# Editing a minibinder against 30S ribosomal protein S23

The starting design was a 70-residue minibinder that laid its third and fourth helices against a mostly helical face of the target, 30S ribosomal protein S23 from Bacteroidota. All structures and binding effects here were computed rather than measured, and they could be mistaken.

Target sequence: MAKINRFEELDVWQLARQVSDDIYWLTQKGTFSKDFELKNQINWASGSIMDNIAEGFRRANRAEFILFLGYSSGSGTEVKSQLYRALDRHHVTLDCFNELYARTDRIGNMLFWLIQSLKKSPVRGLRYKVDEPEIAYLVEDFPDLAP

Starting binder: MSKLTPREEAEYHADDPRGFLDSLEERIGDSRRLRRLAEDVRFVIEEDSSPELIKDALAHLLALYRREQQ

Backbone model:
């Protein structure tokens, strides 16, 4: 695992940033751009994923980092739910829905394993020693998912 | 009607955060999302985190629980 010194180096943060950006541009088009309430909700929730990761990373101890990663996981769940609403309202195609849902779900799995890694770490107060789990580099396992 | 915000309720239970978490876990039931967050909050309590962090975490968990009751 690579040593992580900045939140920008976290693979989970980079993926969350990518999803947030894609959702922003998606909500600027077609019928989605006119559904102001859903558009605002999903942009807020997707932005919160990456923002909570960054805020947690800068905290001095792993307990705070774990809590903010949990908040990010909750925001990811909100995005997945909101994608179903976007699909049902015909704002997005099924292919677009599946692609965004899969990346958001992958973020959730990465957050889960990072939290477990932090809980097992012998270092309680030194966040600069966070190692991202190896699974974050291997989440390209497409249809054959672990739960 | 309830007069306490989640933060006020967490303050009321500040002397026994573990007991308060136990009661929340009973109310949460089978919600996977809330149970996962509760496990993280339990870890925070067991790490002897600051009282303010513990209260913030419990208040956040309670707020999410109340939102699911909507």
């Amino acid at each position: 695992m690579a040593k992580i010194n900045r939140f920008e180096e976290l693979d989970v943060w980079q993926l969350a940033r990518q999803v947030s950006d894609d959702i922003y541009w998606l909500t600027q088009k077609g019928t989605f751009s006119k559904d102001f309430e859903l558009k605002n909700q999903i942009n807020w929730a997707s932005g919160s994923i990456m923002d909570n990761i960054a805020e947690g990373f800068r905290r001095a101890n792993r307990a705070e980092f774990i809590l903010f990663l949990g908040y990010s996981s909750g925001s990811g769940t909100e995005v997945k739910s909101q994608l179903y609403r976007a699909l049902d309202r015909h704002h997005v195609t099924l292919d677009c829905f599946n692609e965004l849902y899969a990346r958001t779900d992958r973020i959730g799995n990465m957050l889960f394993w990072l939290i477990q890694s932090l809980k097992k770490s012998p270092v309680r107060g030194l966040r600069y020693k966070v190692d991202e789990p190896e699974i974050a580099y291997l989440v390209e396992d497409f249809p054959d998912l672990a739960p | 009607m309830s007069k306490l915000t989640p933060r006020e309720e967490a303050e009321y239970h500040a002397d026994d955060p573990r007991g308060f978490l136990d009661s929340l876990e009973e109310r949460i039931g089978d919600s996977r999302r809330l149970r996962r967050l509760a496990e993280d909050v339990r870890f925070v309590i067991e790490e002897d985190s600051s009282p303010e962090l513990i209260k913030d975490a419990l208040a956040h968990l309670l707020a999410l629980y109340r939102r699911e009751q909507q």

On binder helix 3, L37 rested on target Y71, F43 on target I66 and K119, and V44 on target A63 and L67. Binder D40 lay against target I66 and formed a salt bridge with K119, while binder E47 paired with target R62 and R124. On helix 4, L53 met target E64 and L67, A57 met target L67, H60 leaned on target Y71, and R67 formed a salt bridge with target E78.

Every edit was to the binder, and each mutant was built on and compared with the incumbent, the best design up to that point.

## D40E/E47S

For the D40E/E47S mutant, the predicted strength of binding shrank, and the starting design stayed. The mutant could not be placed reliably on the target. Glutamate kept the charge at position 40 on a longer arm, but serine could not replace the salt bridges from E47 to target R62 and R124. Either edit may have contributed.

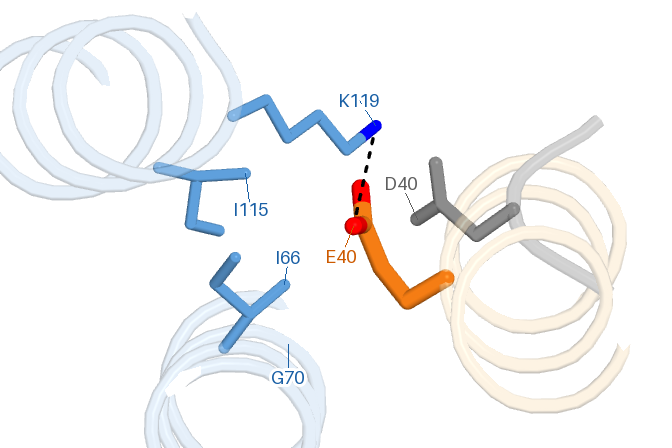
Binder edit D40E, with the old side chain in gray, the new one in orange and target I66, G70, I115 and K119 in blue. In every panel, a dashed line is a polar contact in that particular model; the text follows the consensus of the predictions, so the two can differ.

## D40I/L53V

The D40I/L53V mutant's predicted affinity rose above the incumbent's, and both edits were carried forward. I40 gave up the salt bridge to target K119 but lay against both I66 and L67, a hydrophobic patch that plausibly suited it better than a carboxylate. The shorter V53 kept target E64 and lost L67, while binder F43 and E47 each gained contact with target A63. Neither edit was tested alone.

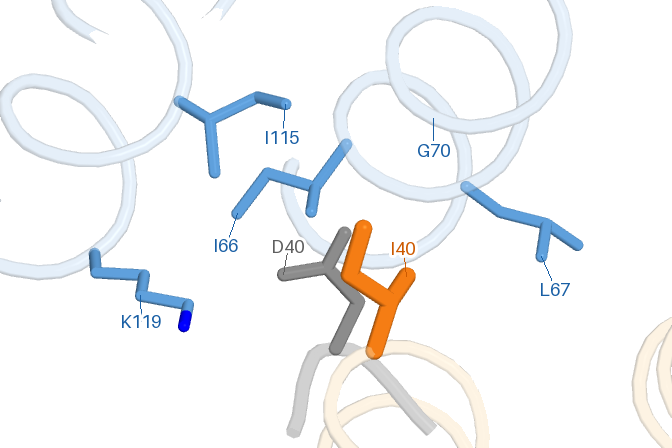
Binder edit D40I beside target I66, L67, G70, I115 and K119.

## F43N/A57L

With F43N/A57L present, the binder's modelled hold loosened sharply, and the pair was dropped. F43 had covered target A63, I66 and K119, and A57 had sat against target L67. No dependable bound structure emerged, so I can only infer that asparagine gave up nonpolar packing, that leucine crowded a snug site, or both.

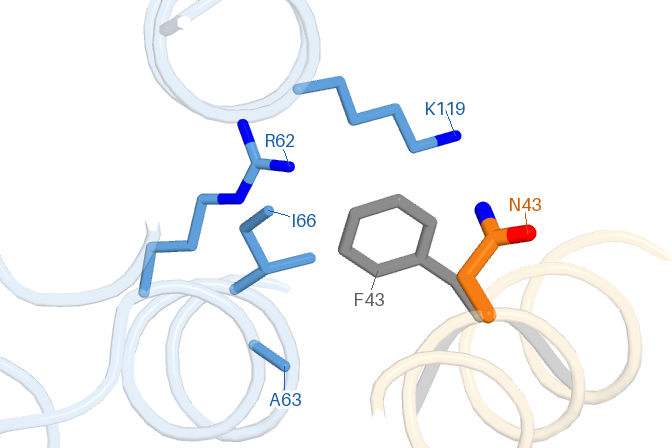
Binder edit F43N, laid onto the earlier design's pose, with target R62, A63, I66 and K119.

## D56K

When D56K was applied, binding was predicted to weaken, so the aspartate stayed. D56 had only grazed target Y71, and the mutant's placement was uncertain. So faint a contact did not explain the cost of reversing the charge.

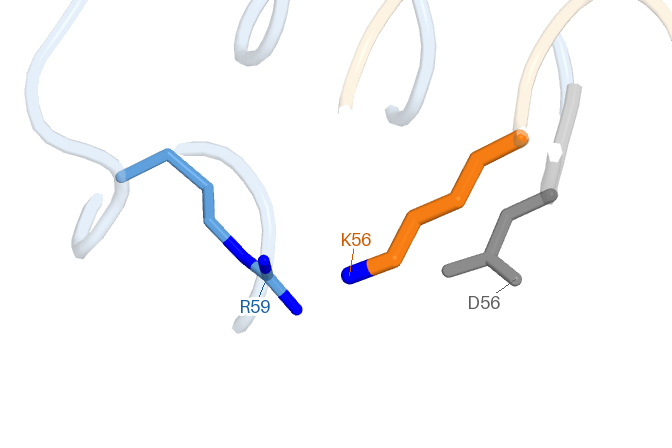
Binder edit D56K near target R59.

## R36Y/V44W

For R36Y/V44W, computed binding strength fell steeply, and neither edit was kept. In the incumbent, R36 lay against target L145 and hydrogen-bonded to its backbone, while V44 fitted against target A63 and L67. The new contacts could not be resolved. Tryptophan may have been too large for the valine's space, and tyrosine may have lost the hydrogen bond.

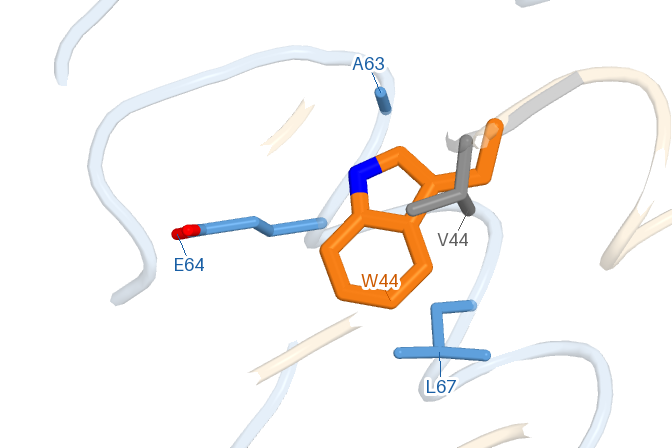
Binder edit V44W with target A63, E64 and L67.

## R36W/V53N

The R36W/V53N mutant's expected affinity sank far below that of the incumbent, which stayed in place. There was no trustworthy model of the complex. Tryptophan removed the flexible arginine that had reached the backbone of target L145. Asparagine, polar and a poor helix former, replaced the valine that had rested on target E64. Either could have been costly.

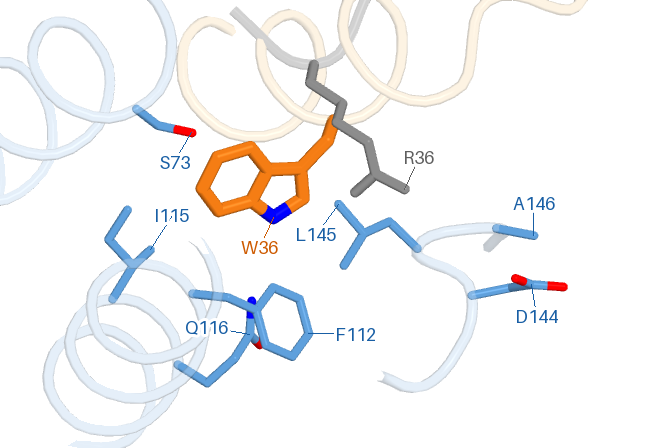
Binder edit R36W among target residues including F112, I115, Q116 and L145.

## V44K/A57R

With V44K/A57R in place, the binder's predicted grip became much looser, and both edits were discarded. V44 and A57 had both touched target L67, with V44 also reaching A63. The mutant's position was unclear, but long, charged side chains would probably be hard to bury against that leucine.

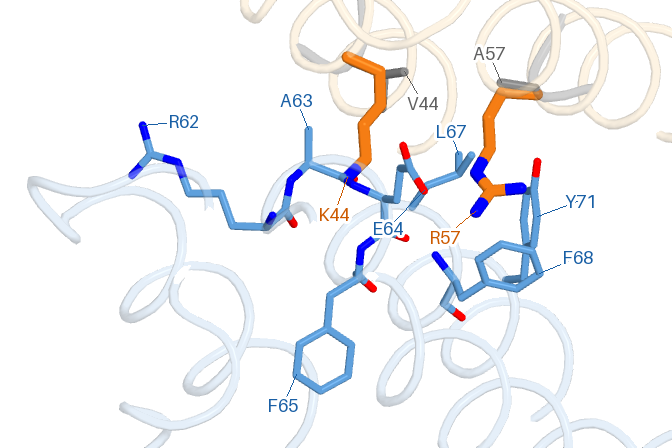
Binder edits V44K/A57R, laid onto the earlier design's pose, with target residues including A63, E64, L67 and Y71.

## E46R/D56A

When E46R/D56A was applied, modelled binding weakened, leaving the incumbent unchanged. E46 had brushed target R124, whereas R46 made no lasting contact. A56 skimmed target Y71 much as the aspartate had. These small differences did not account for the loss.

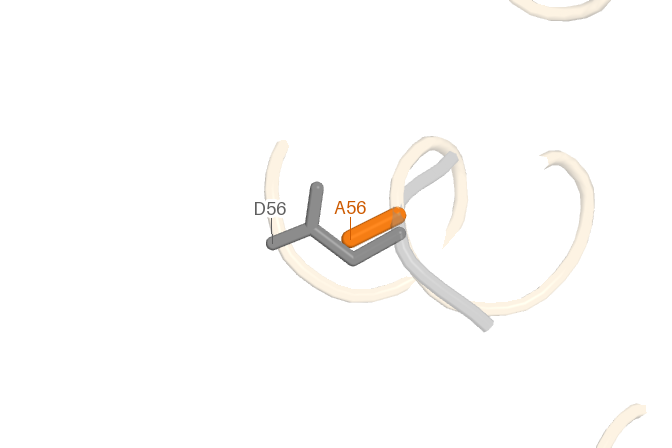
Binder edit D56A, with no target residue close enough to be drawn.

## D56I

For D56I, the predicted strength of binding shrank greatly, and D56 was again retained. Its glancing contact with target Y71 offered no explanation, and the mutant could not be positioned with confidence. Since lysine, alanine and isoleucine had all appeared here in losing mutants, the aspartate may have mattered through its charge or a role within the binder.

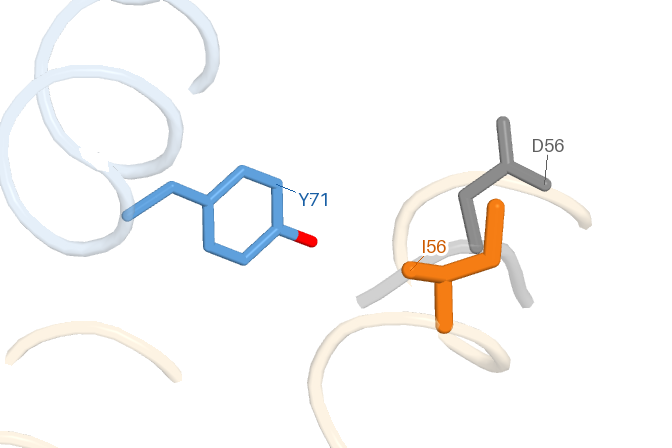
Binder edit D56I near target Y71.

## E47S/V53S

The E47S/V53S mutant's computed affinity dropped far below the incumbent's, and it was set aside. Besides its salt bridges to target R62 and R124, E47 had touched A63 and made a backbone hydrogen bond with R124. Binder V53 had met target E64. No reliable arrangement was found, but short, neutral serines presumably sacrificed both charge pairing and packing.

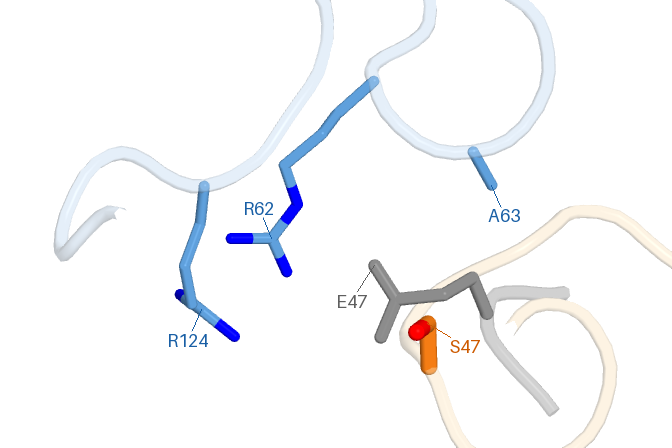
Binder edit E47S with target R62, A63 and R124.

## E39R/V41T

With E39R/V41T present, the binder's hold was expected to loosen, so neither edit went forward. E39 had lightly touched target K119, and R39 found no steady partner. Position 41 had no stable target contact before or after. Charge repulsion near target K119 or a less stable binder helix could have been responsible, though the contacts said little.

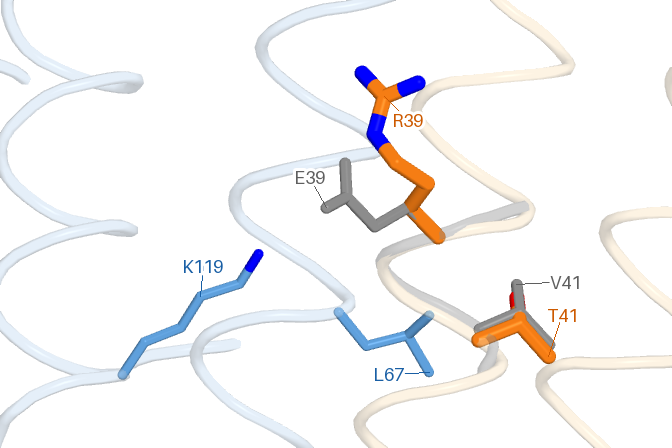
Binder edits E39R/V41T with target L67 and K119.

## E47M/L64H

When E47M/L64H was applied, predicted binding weakened severely, and the incumbent stood. The mutant had no well-defined binding position. Methionine offered roughly glutamate's reach without the charge to pair with target R62 and R124. Binder L64 had been only marginally in touch with target E78, but a cost from histidine could not be excluded.

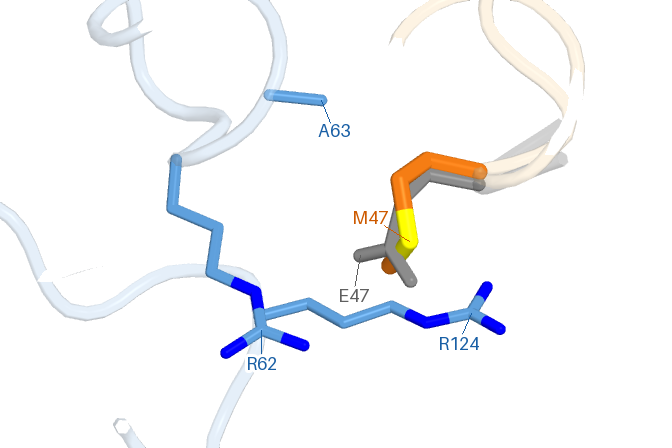
Binder edit E47M, laid onto the earlier design's pose, with target R62, A63 and R124.

## L37V/F43Y

For L37V/F43Y, modelled binding strength fell a long way, and the pair was rejected. L37 had rested on target Y71, which the shorter valine might not reach. Tyrosine added a hydroxyl to a ring already seated against target A63, I66 and K119, perhaps with no room or partner for it. Without a credible bound structure, both explanations remained guesses.

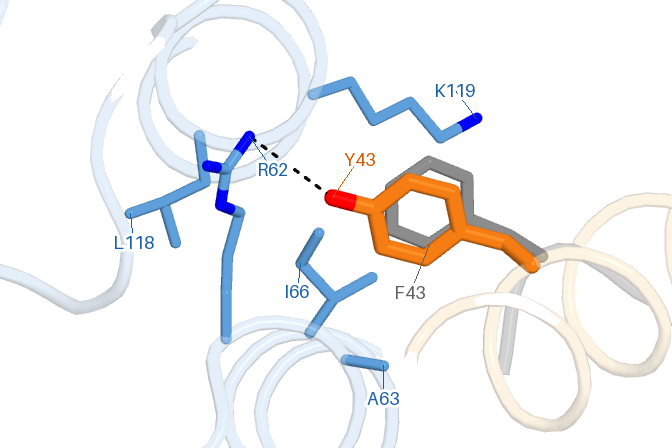
Binder edit F43Y with target R62, A63, I66, L118 and K119.

## R32Q/V53L

The R32Q/V53L mutant's predicted affinity climbed above the incumbent's, and it took over. Restoring leucine at position 53 recovered contact with target L67 while keeping E64. Elsewhere, binder R33 gained contact with target E78, and binder V44 lost target A63. Neither R32 nor Q32 steadily engaged the target, so leucine's longer reach was a plausible explanation, although this mutant did not isolate it.

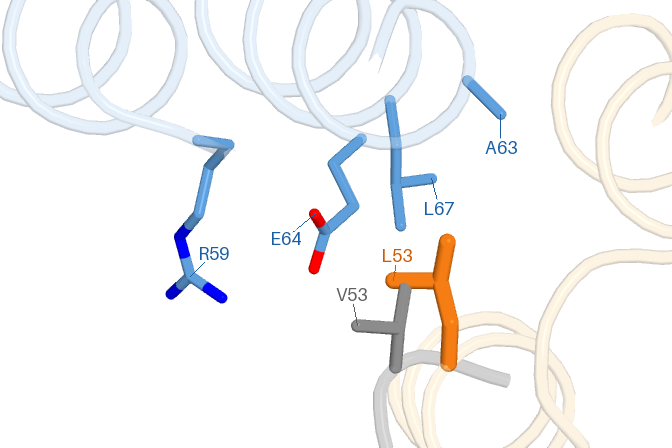
Binder edit V53L with target R59, A63, E64 and L67.

## L37F

With L37F present, the binder's computed hold tightened greatly, making this mutant the incumbent. Leucine had rested only on target Y71, whereas phenylalanine spread across L67, G70 and Y71. Glycine has no side chain, so target G70 probably left a shallow hollow that a flat ring could fill. Binder F43 also gained contact with target R62, while binder V44 lost target L67.

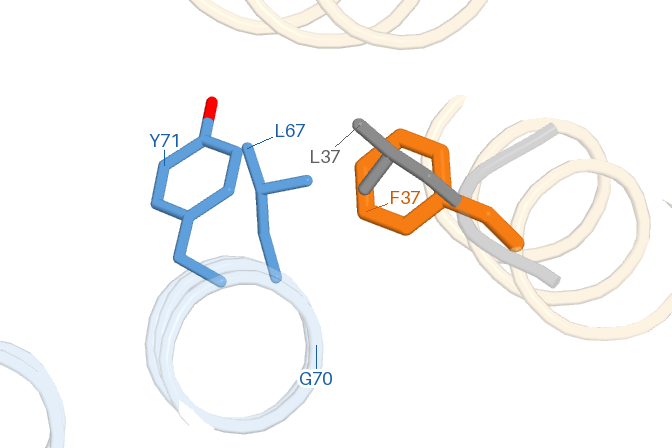
Binder edit L37F with target L67, G70 and Y71.

## Q32R/D48G

When Q32R/D48G was applied, binding was predicted to persist about unchanged, and the incumbent was kept. Position 32 still had no steady target contact, and glycine at loop position 48 grazed target R124 as aspartate had. This was consistent with neither side chain contributing much.

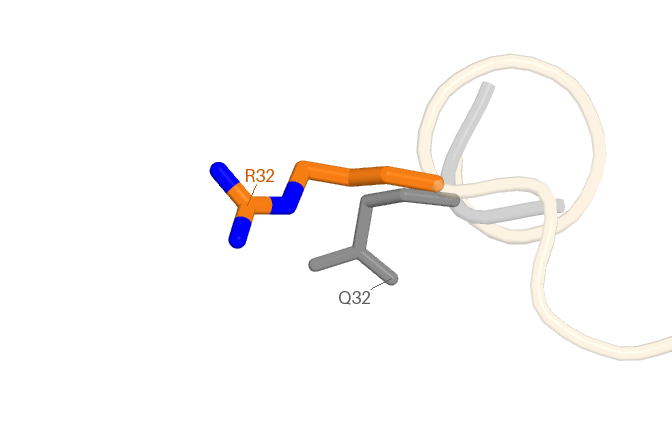
Binder edit Q32R, with no target residue near enough to be shown.

## The final design: R32Q/L37F/D40I

The best design overall was the L37F mutant, which differed from the start by R32Q/L37F/D40I. It was predicted to bind far better than the start, with a confidently modelled interface.

Final binder: MSKLTPREEAEYHADDPRGFLDSLEERIGDSQRLRRFAEIVRFVIEEDSSPELIKDALAHLLALYRREQQ

In the final model, F37, I40, L53 and A57 of the binder surrounded target L67. Binder R33 rested on target T77 and binder R36 on target F112, so both arginines had different partners from those seen earlier.

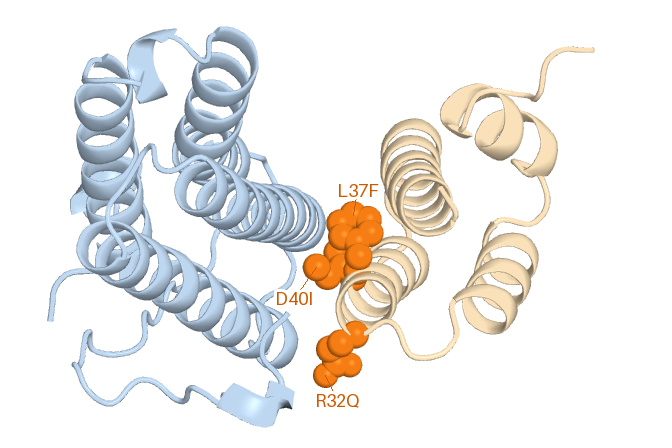
The whole final complex, with the target in pale blue, the binder in pale orange and side chains that differ from the start as orange spheres.

## What this target wants from a binder

The predictions favored nonpolar coverage of the target helix bearing A63, I66, L67, G70 and Y71. The clearest evidence was for phenylalanine at binder position 37, which was tested alone. Paired edits pointed, less directly, to isoleucine at 40, phenylalanine at 43, leucine at 53, and compact nonpolar residues at 44 and 57.

Around that patch, the favored designs kept binder E47 paired with target R62 and R124, and every mutant that replaced it fared worse, though always alongside another edit. Binder H60 on target Y71 and binder R67 against target E78 appeared in both the starting and final models but were never varied.

The predictions argued against bulk or charge at binder positions 44 and 57, small polar residues at 43 and 53, aromatic replacements for R36, and the L37V/F43Y pair. They also favored keeping D56 despite its slight contact, and no mutant that swapped a binder acid for lysine or arginine came out ahead.